# Shaping a nanobody against a DUF5666 protein

The starting design is a nanobody (VHH) that sits with all three CDR loops against the strands of a DUF5666 domain-containing protein from Chloroflexota. Every structure and outcome here comes from a prediction model, and none has been measured in an assay.

Target: MALILFQFAVLSCAKAMTDSDLGIDRGLVSEVSALSLTTVNWFEIEAEAGTVIRFRAEGSLGEFTPSHLRQHMITGEPVLVSFVIRKGEKIAIEVEDSSLP

Starting design: QVQLQESGGGLVQAGGSLRLSCAKSGRSSGRNIMGWFRQAPGKEREFVAAITGLGILTNYADSVKGRFTILRDKGMNTAYLQMNSLEPEDTAVYYCAALEAGFTIGSGPFFWGQGTQVTVSS

The two are predicted to dock like this:
Amino acid sequence: MALILFQFAVLSCAKAMTDSDLGIDRGLVSEVSALSLTTVNWFEIEAEAGTVIRFRAEGSLGEFTPSHLRQHMITGEPVLVSFVIRKGEKIAIEVEDSSLP
Amino acid sequence: QVQLQESGGGLVQAGGSLRLSCAKSGRSSGRNIMGWFRQAPGKEREFVAAITGLGILTNYADSVKGRFTILRDKGMNTAYLQMNSLEPEDTAVYYCAALEAGFTIGSGPFFWGQGTQVTVSS
């Protein structure tokens, strides 16, 4: 008869993020997917050190239409993207030009 | 090199109201997400409210929903926390925070103000 001793290891994780946790990322637009001339489906930015970050859009991004985002991709002018996290995805809420190079 | 300065703290009776202000200055990459945290004696600092750079989205801790409102001015360098229906449990040092690019509210890091005391007497 073998008795298996289950050792309880207590791991303290950092405070888990909420379902609607807010964040902001900065980078160079590297890919744009459009649903229409005015509606972004998703886009990607290349952050510092080459990390690629995908954002889904669930509505208007104001003046940041698919063509405006593609213009940023061509010019190399970085953007700031404010987002929420839903179901493990980053949903872009606001996009603006970055003030710093 | 973002600097944050809180104001508007003080002593108030339970059921009363206060409005905190936070002025952001210095060089930053943009309008940053701004928010408020608080720390009561003997407790850990906790999230209160946050607002996006253009003010399109706000988020609140459950304990303050319906009582507190976060706002930004049109210039987007000043955030406000309107605190209504204050309770003794709201007594804390309130800290303004600005989120650095590449991070979330849950992860930080933040630029922090020095804090302003709010005391709610019963």
């Amino acid at each position: 008869m073998a008795l298996i001793l289950f050792q309880f290891a207590v791991l303290s994780c950092a405070k888990a993020m909420t379902d609607s946790d807010l964040g902001i990322d900065r980078g160079l637009v590297s890919e744009v997917s459009a649903l229409s001339l005015t509606t972004v489906n998703w886009f990607e930015i290349e952050a510092e050190a080459g990390t690629v970050i995908r954002f889904r859009a669930e509505g208007s991004l104001g003046e940041f239409t698919p063509s405006h985002l593609r213009q940023h991709m061509i010019t190399g002018e970085p953007v700031l993207v404010s987002f929420v996290i839903r179901k493990g995805e980053k949903i872009a809420i606001e996009v603006e030009d970055s003030s710093l190079p | 090199q973002v600097q944050l300065q809180e104001s508007g703290g003080g002593l108030v009776q339970a059921g009363g109201s206060l409005r905190l202000s936070c002025a952001k200055s210095g060089r930053s990459s943009g309008r940053n997400i701004m928010g408020w945290f608080r720390q009561a004696p003997g407790k850990e600092r906790e999230f209160v409210a946050a607002i996006t750079g253009l003010g399109i989205l706000t988020n609140y801790a459950d304990s303050v929903k319906g009582r507190f409102t976060i706002l930004r001015d049109k210039g987007m360098n000043t955030a406000y926390l309107q605190m209504n229906s204050l309770e003794p449990e709201d007594t804390a040092v309130y800290y303004c925070a600005a989120l650095e690019a590449g991070f979330t509210i849950g992860s930080g890091p933040f630029f922090w103000g020095q804090g302003t005391q709010v005391t709610v007497s019963s």

Numbering is sequential along each chain, not by an antibody scheme. Mutations are always in the binder.

CDR3 pairs backbone to backbone with target L22 and I24 and hydrogen-bonds to target D21. CDR2 surrounds target E94 with hydrogen bonds, mostly from its backbone. In CDR1, I33 rests on target L22, G23 and I24, while R31 forms a salt bridge with target E96.

## I56T + G102A

Problem: What happens with a polar threonine in CDR2 and an added methyl in CDR3?

Solution: The pair is predicted to be deleterious. T56 adds a hydrogen bond to target E94 but gives up isoleucine's packing on that residue and I93. A102 keeps the backbone pairing with target I24, although nearby L99 and T104 lose some packing. The starting design stays.

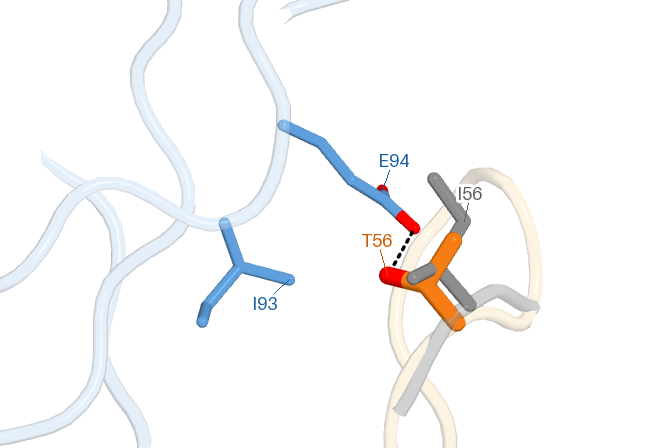
I56T beside target I93 and E94, with the old side chain gray, the new one orange and target residues blue. The close-ups each come from a single predicted structure, whose polar contacts are dashed; the text counts only contacts that most of the models share.

## I56M + T104G + G106L

Problem: Can CDR3 shed one side chain and gain another while CDR2 takes a methionine?

Solution: This mutant is predicted to be deleterious, and the model cannot place it with confidence. Glycine lacks the side chain with which T104 bonded to target D21 and touched F83, a plausible cost, but the new contacts are unknown.

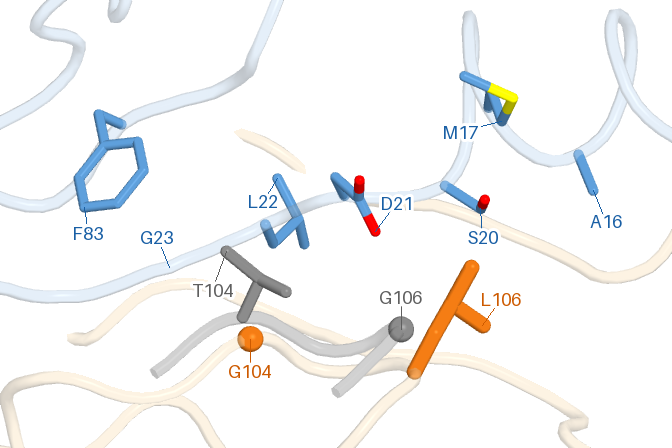
T104G and G106L near target D21, L22, G23 and F83.

## L57Y + G106S

Problem: How does the design fare with new hydroxyls in CDR2 and CDR3?

Solution: The change is predicted to be beneficial. Y57 keeps leucine's contacts with target L22 and I93, extends to V84 and hydrogen-bonds to D19. S106 adds a side-chain hydrogen bond to target D21, beside the existing backbone one. Hydroxyls suit these carboxylates, so either mutation may contribute. Both are carried forward.

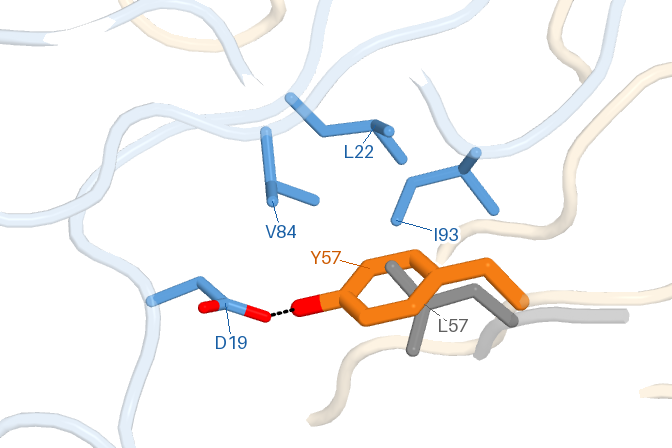
L57Y among target D19, L22, V84 and I93.

## S29D + A101V

Problem: What follows from an acid in CDR1 and a branched side chain in CDR3?

Solution: The model predicts a beneficial effect. S29 offered only a backbone hydrogen bond to target S98, whereas D29 forms a salt bridge with target R26 and bonds to S98, S99 and L100. V101 settles against target R26 and L80, which alanine only grazed. Charge pairing and a closer fit probably help, and both mutations stay.

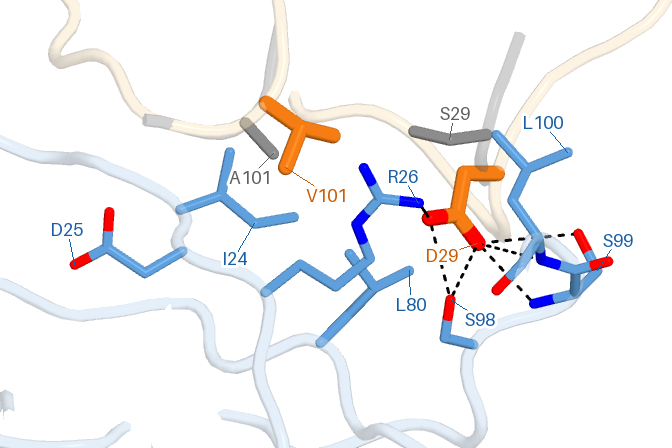
S29D and A101V with target R26, L80, S98, S99 and L100.

## R31Y + I56R + F103Y

Problem: What if CDR1 loses an arginine, CDR2 gains one and CDR3 gains a hydroxyl?

Solution: Together these are predicted to be beneficial. Y31 gives up the salt bridge with target E96 and makes no lasting contact, but binder N32 now bonds to E96 and touches target I24, while binder L54 also reaches E96. R56 keeps its hold on target E94 but leaves I93, and Y103 preserves the backbone pairing. The gain may come through the neighbors, though no single mutation can be credited. This becomes the best design so far.

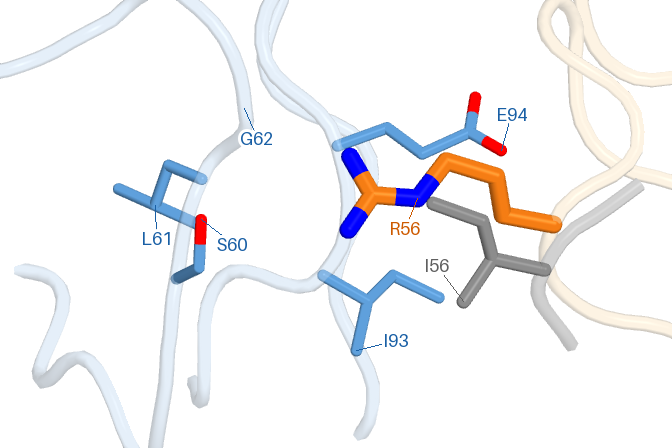
I56R near target I93 and E94.

## I33T + L54T

Problem: Can threonines replace hydrophobic residues in CDR1 and CDR2?

Solution: The predicted effect is strongly deleterious. T33 still touches target L22 but loses G23 and I24. T54 keeps leucine's contacts and adds a hydrogen bond to target E94, which apparently cannot offset the poorer cover of the strand and the bonds lost by binder D29.

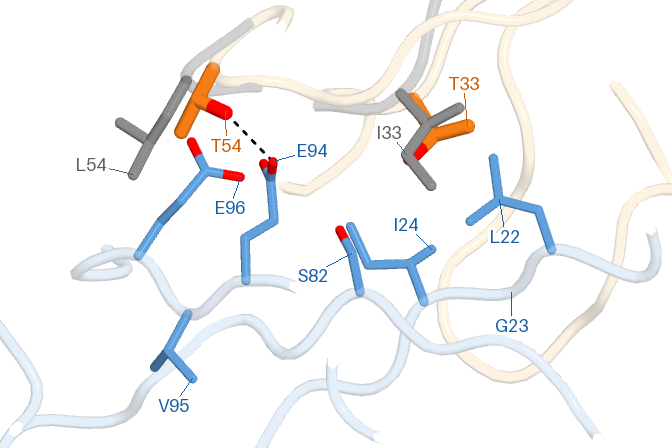
L54T and I33T with target L22, G23, I24, E94 and E96.

## I33H + V101Y

Problem: What do rings at CDR1 position 33 and CDR3 position 101 do?

Solution: They are predicted to be strongly deleterious. H33 keeps isoleucine's contacts and adds target S82, while Y101 extends valine's reach from target D25 and R26 to I24 and L100. These contacts do not explain the drop, though polar histidine may suit the greasy strand poorly.

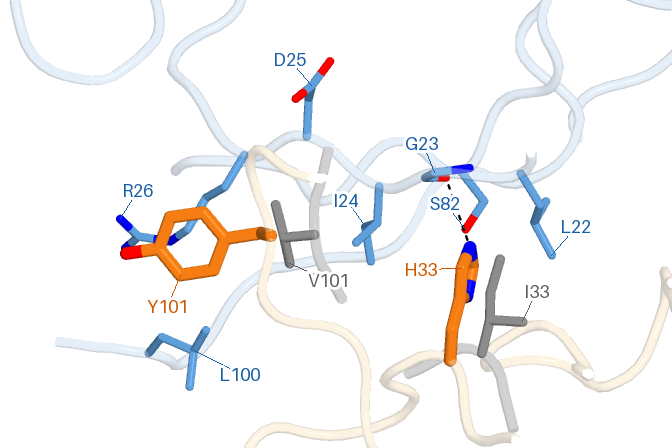
I33H and V101Y along target L22 to R26, with S82 and L100.

## N32F + V101Q

Problem: Suppose a CDR1 amide turns aromatic and the CDR3 valine becomes an amide?

Solution: A strongly deleterious result is predicted. N32 bonded to target E96 and touched I24, but F32 holds neither. Q101 retains only target R26, and binder D29 loses its salt bridge and hydrogen bonds. The polar network around CDR1 seems to unravel.

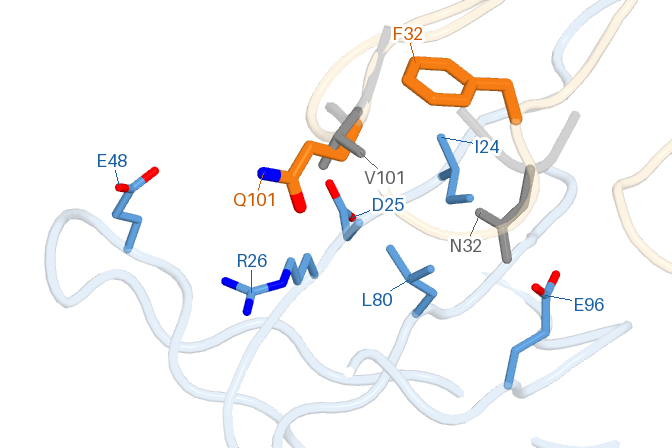
V101Q and N32F near target I24, D25, R26 and E96.

## D29I + T104W

Problem: How do larger hydrophobic residues fare in CDR1 and CDR3?

Solution: This mutant is predicted to be strongly deleterious. I29 touches target S99 and L100 but cannot pair with R26. W104 reaches target I85 and K90, at the expense of L22, G23 and the hydrogen bond to D21. The new surface seems a poor trade for those polar anchors.

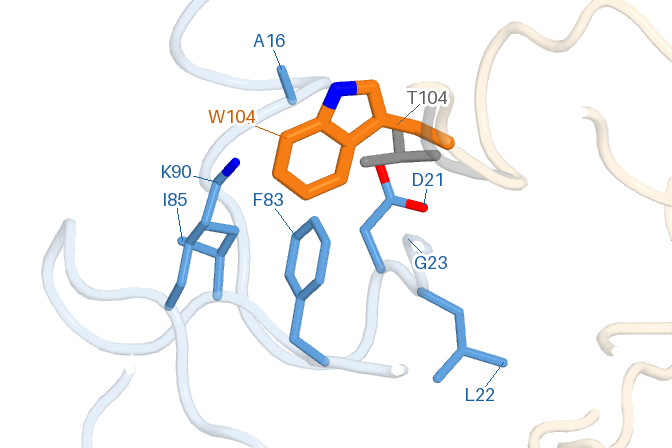
T104W with target D21, L22, G23, F83, I85 and K90.

## S28T + T58A

Problem: Does adding a methyl in CDR1 and trimming a threonine in CDR2 matter?

Solution: The pair is predicted to be neutral. Neither position has a lasting contact with the target before or after, which probably explains the tolerance. The mutations are not kept.

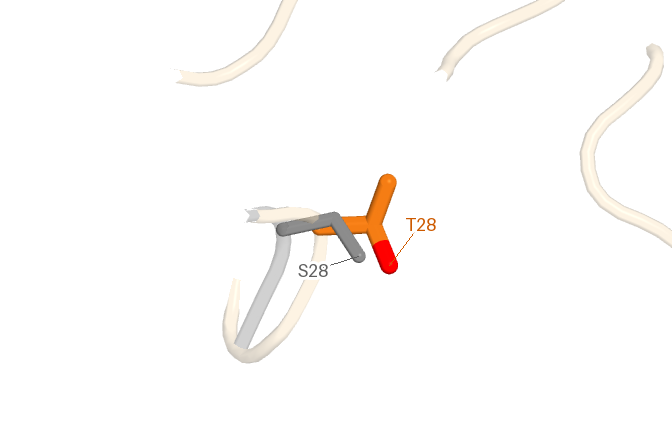
S28T, with no target residue close enough to draw.

## R56H + V101W

Problem: What comes of histidine in CDR2 with tryptophan in CDR3?

Solution: The prediction is deleterious. H56 meets target E94 as arginine did. W101 adds target I24 and L100, but binder D29 loses its salt bridge with R26, and binder N32 leaves I24. The large ring may disturb neighbors that share this surface.

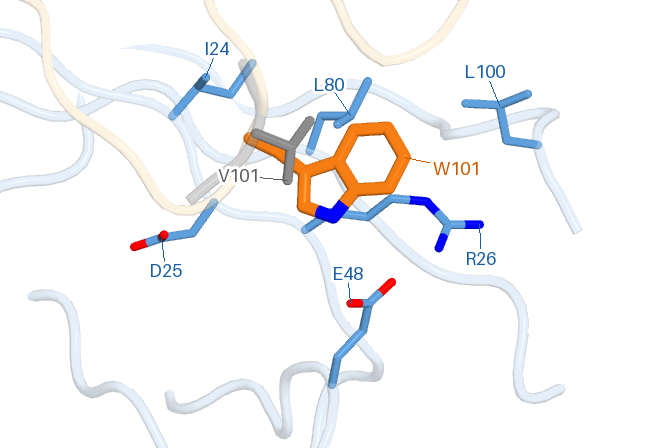
V101W beside target I24, D25, R26 and L100.

## L99Y + I105V + S106K

Problem: How does CDR3 respond to a ring, a shorter branch and a positive charge?

Solution: The combination is predicted to be strongly deleterious. Y99 only brushes target I24, where leucine covered both G23 and I24. V105 still pairs with target L22 but drops its backbone bond to D21. K106 loses serine's side-chain bond to D21 and forms no salt bridge in return. The loop's grip appears to loosen.

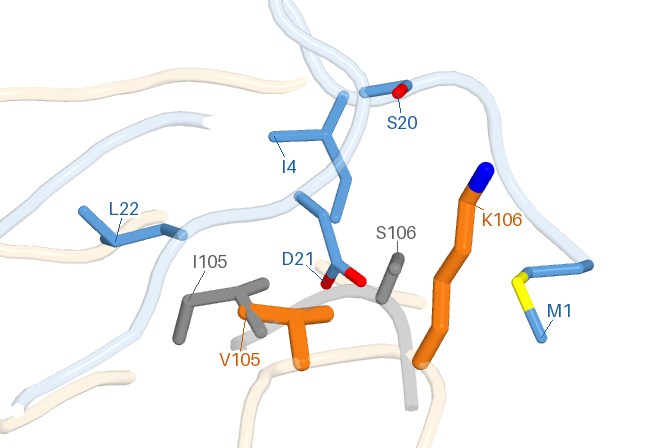
I105V and S106K near target S20, D21 and L22, with the old binder laid onto the new pose.

## G53A + L99D

Problem: What about a methyl in the CDR2 turn and an acid in CDR3?

Solution: These are predicted to be strongly deleterious. A53 loses glycine's backbone bond to target E94, perhaps because the turn needs flexibility. D99 hardly reaches target G23 and I24, a nonpolar patch that offers a carboxylate little. Binder D29 also loses its polar bonds.

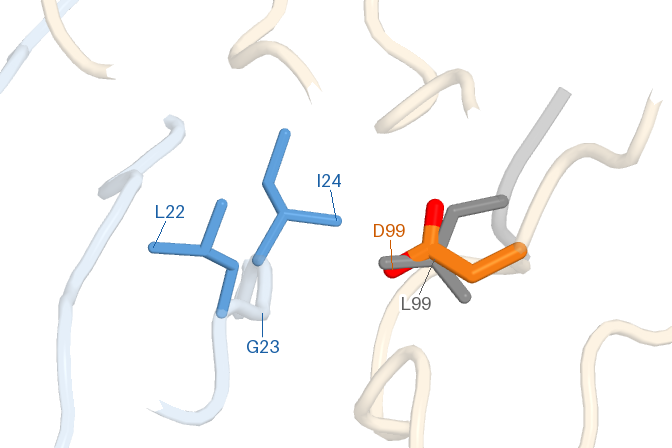
L99D opposite target L22, G23 and I24.

## D29T + G30T + S106K

Problem: How do adjacent CDR1 threonines fare alongside lysine in CDR3?

Solution: The model predicts a strongly deleterious effect. Uncharged T29 loses the salt bridge with target R26 and the bonds to S98 and S99. T30 makes no lasting contact where glycine had faint ones, and K106 again lacks serine's bond to target D21. Weakening both ends of the interface is the likely cost.

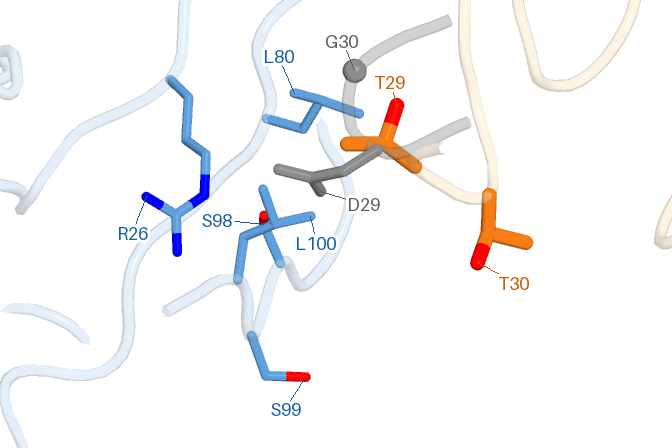
D29T and G30T near target R26, L80, S98, S99 and L100.

## R56Y + I105Y

Problem: What happens with a tyrosine each in CDR2 and CDR3?

Solution: This pair is predicted to be deleterious. Y56 reproduces arginine's contacts with target E94, though without a complementary charge. Y105 keeps target L22 but loses the backbone bond to D21, and binder L99 slips off target I24. The ring may seat CDR3 less well.

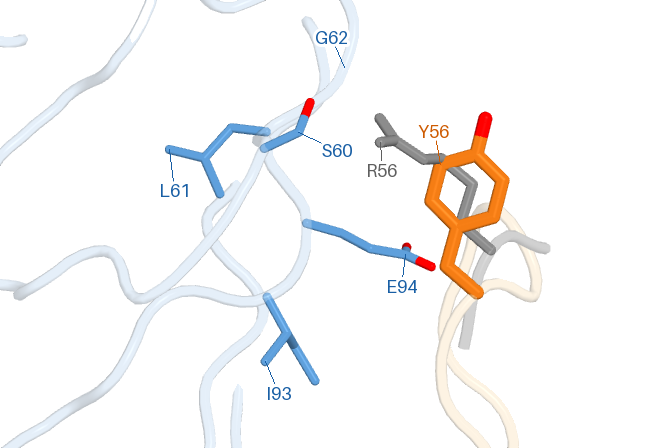
R56Y near target I93 and E94.

## T104I + S106F

Problem: Can hydrophobic side chains replace the hydroxyls at CDR3 positions 104 and 106?

Solution: The swap is predicted to be deleterious. I104 keeps much of threonine's packing and adds target I85, while F106 has no lasting contact. Target D21 loses its hydrogen bonds from binder positions 104 to 106, suggesting that it needs donors more than cover.

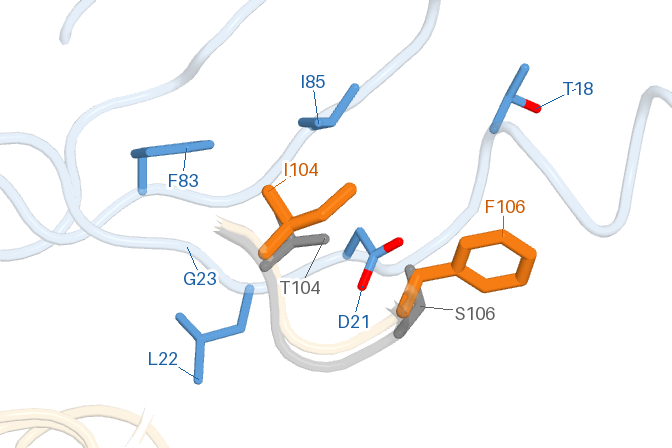
T104I and S106F with target D21, L22, G23, F83 and I85.

## D29Y + T52K

Problem: What results from tyrosine in CDR1 and lysine in CDR2?

Solution: The outcome is predicted to be strongly deleterious, with no reliable placement of the binder. Tyrosine removes the charge that paired with target R26, and lysine may be too long for threonine's place against target L22 and E94. Neither explanation can be checked without a dependable structure.

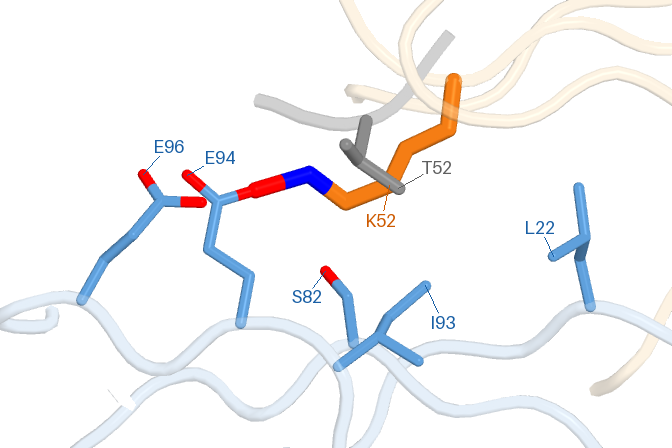
T52K near target L22, I93 and E94.

## L54F + Y57F + T104L

Problem: How do phenylalanines in CDR2 combine with leucine in CDR3?

Solution: This mutant is predicted to be deleterious. F54 keeps leucine's contacts, but F57 loses target I93. L104 leaves target L22 and G23 and cannot hydrogen-bond to D21. Those losses probably account for the decline, and the best design so far stands.

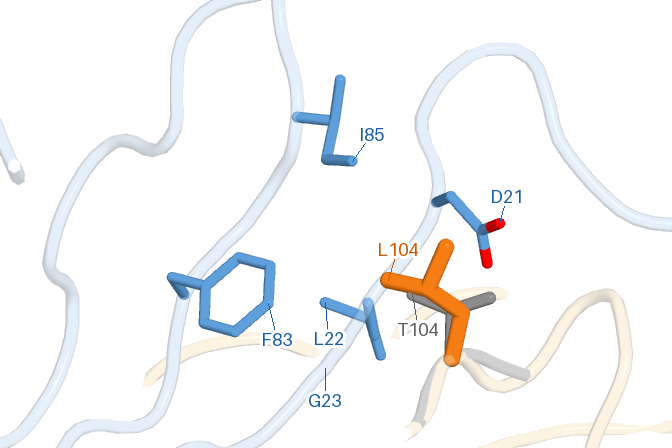
T104L with target D21, L22, G23 and F83, with the old binder laid onto the new pose.

## The resulting design

The best design overall carries S29D + R31Y + I56R + L57Y + A101V + F103Y + G106S. It is predicted to be far better than the start, with a confidently modelled interface.

Final design: QVQLQESGGGLVQAGGSLRLSCAKSGRSDGYNIMGWFRQAPGKEREFVAAITGLGRYTNYADSVKGRFTILRDKGMNTAYLQMNSLEPEDTAVYYCAALEVGYTISSGPFFWGQGTQVTVSS

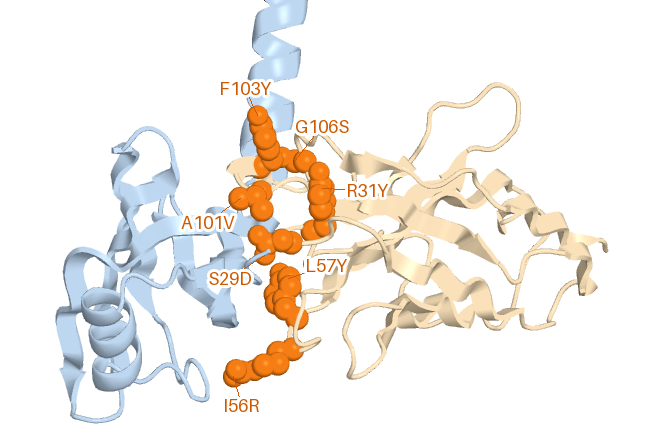
The whole final complex, with the target pale blue, the binder pale orange and side chains that differ from the start as orange spheres.

## What this target wants

Because mutations came in groups, each preference is an inference. The predictions favor a CDR3 whose backbone, at positions 102, 103 and 105, pairs with target I24 and L22. Aliphatic I33, L99 and I105 cover that strand, and compact V101 rests on target D25 and R26. Binder Y57 extends the packing to target V84 and I93.

Around this core, they favor matched polar partners: an acid at binder position 29 for target R26, N32 for target E96, and small hydroxyl residues at 104 and 106 for target D21. Target E94 is held by binder T52 and the backbone of positions 53 to 56, with glycine retained at 53 and arginine at 56.

The predictions argue against removing the charge at binder position 29, putting polar residues at 33 or 99, placing large rings at 101, or trading the hydroxyls at 104 and 106 for bulk. Here, touching more of the target is repeatedly predicted to be worth less than keeping its charged residues paired.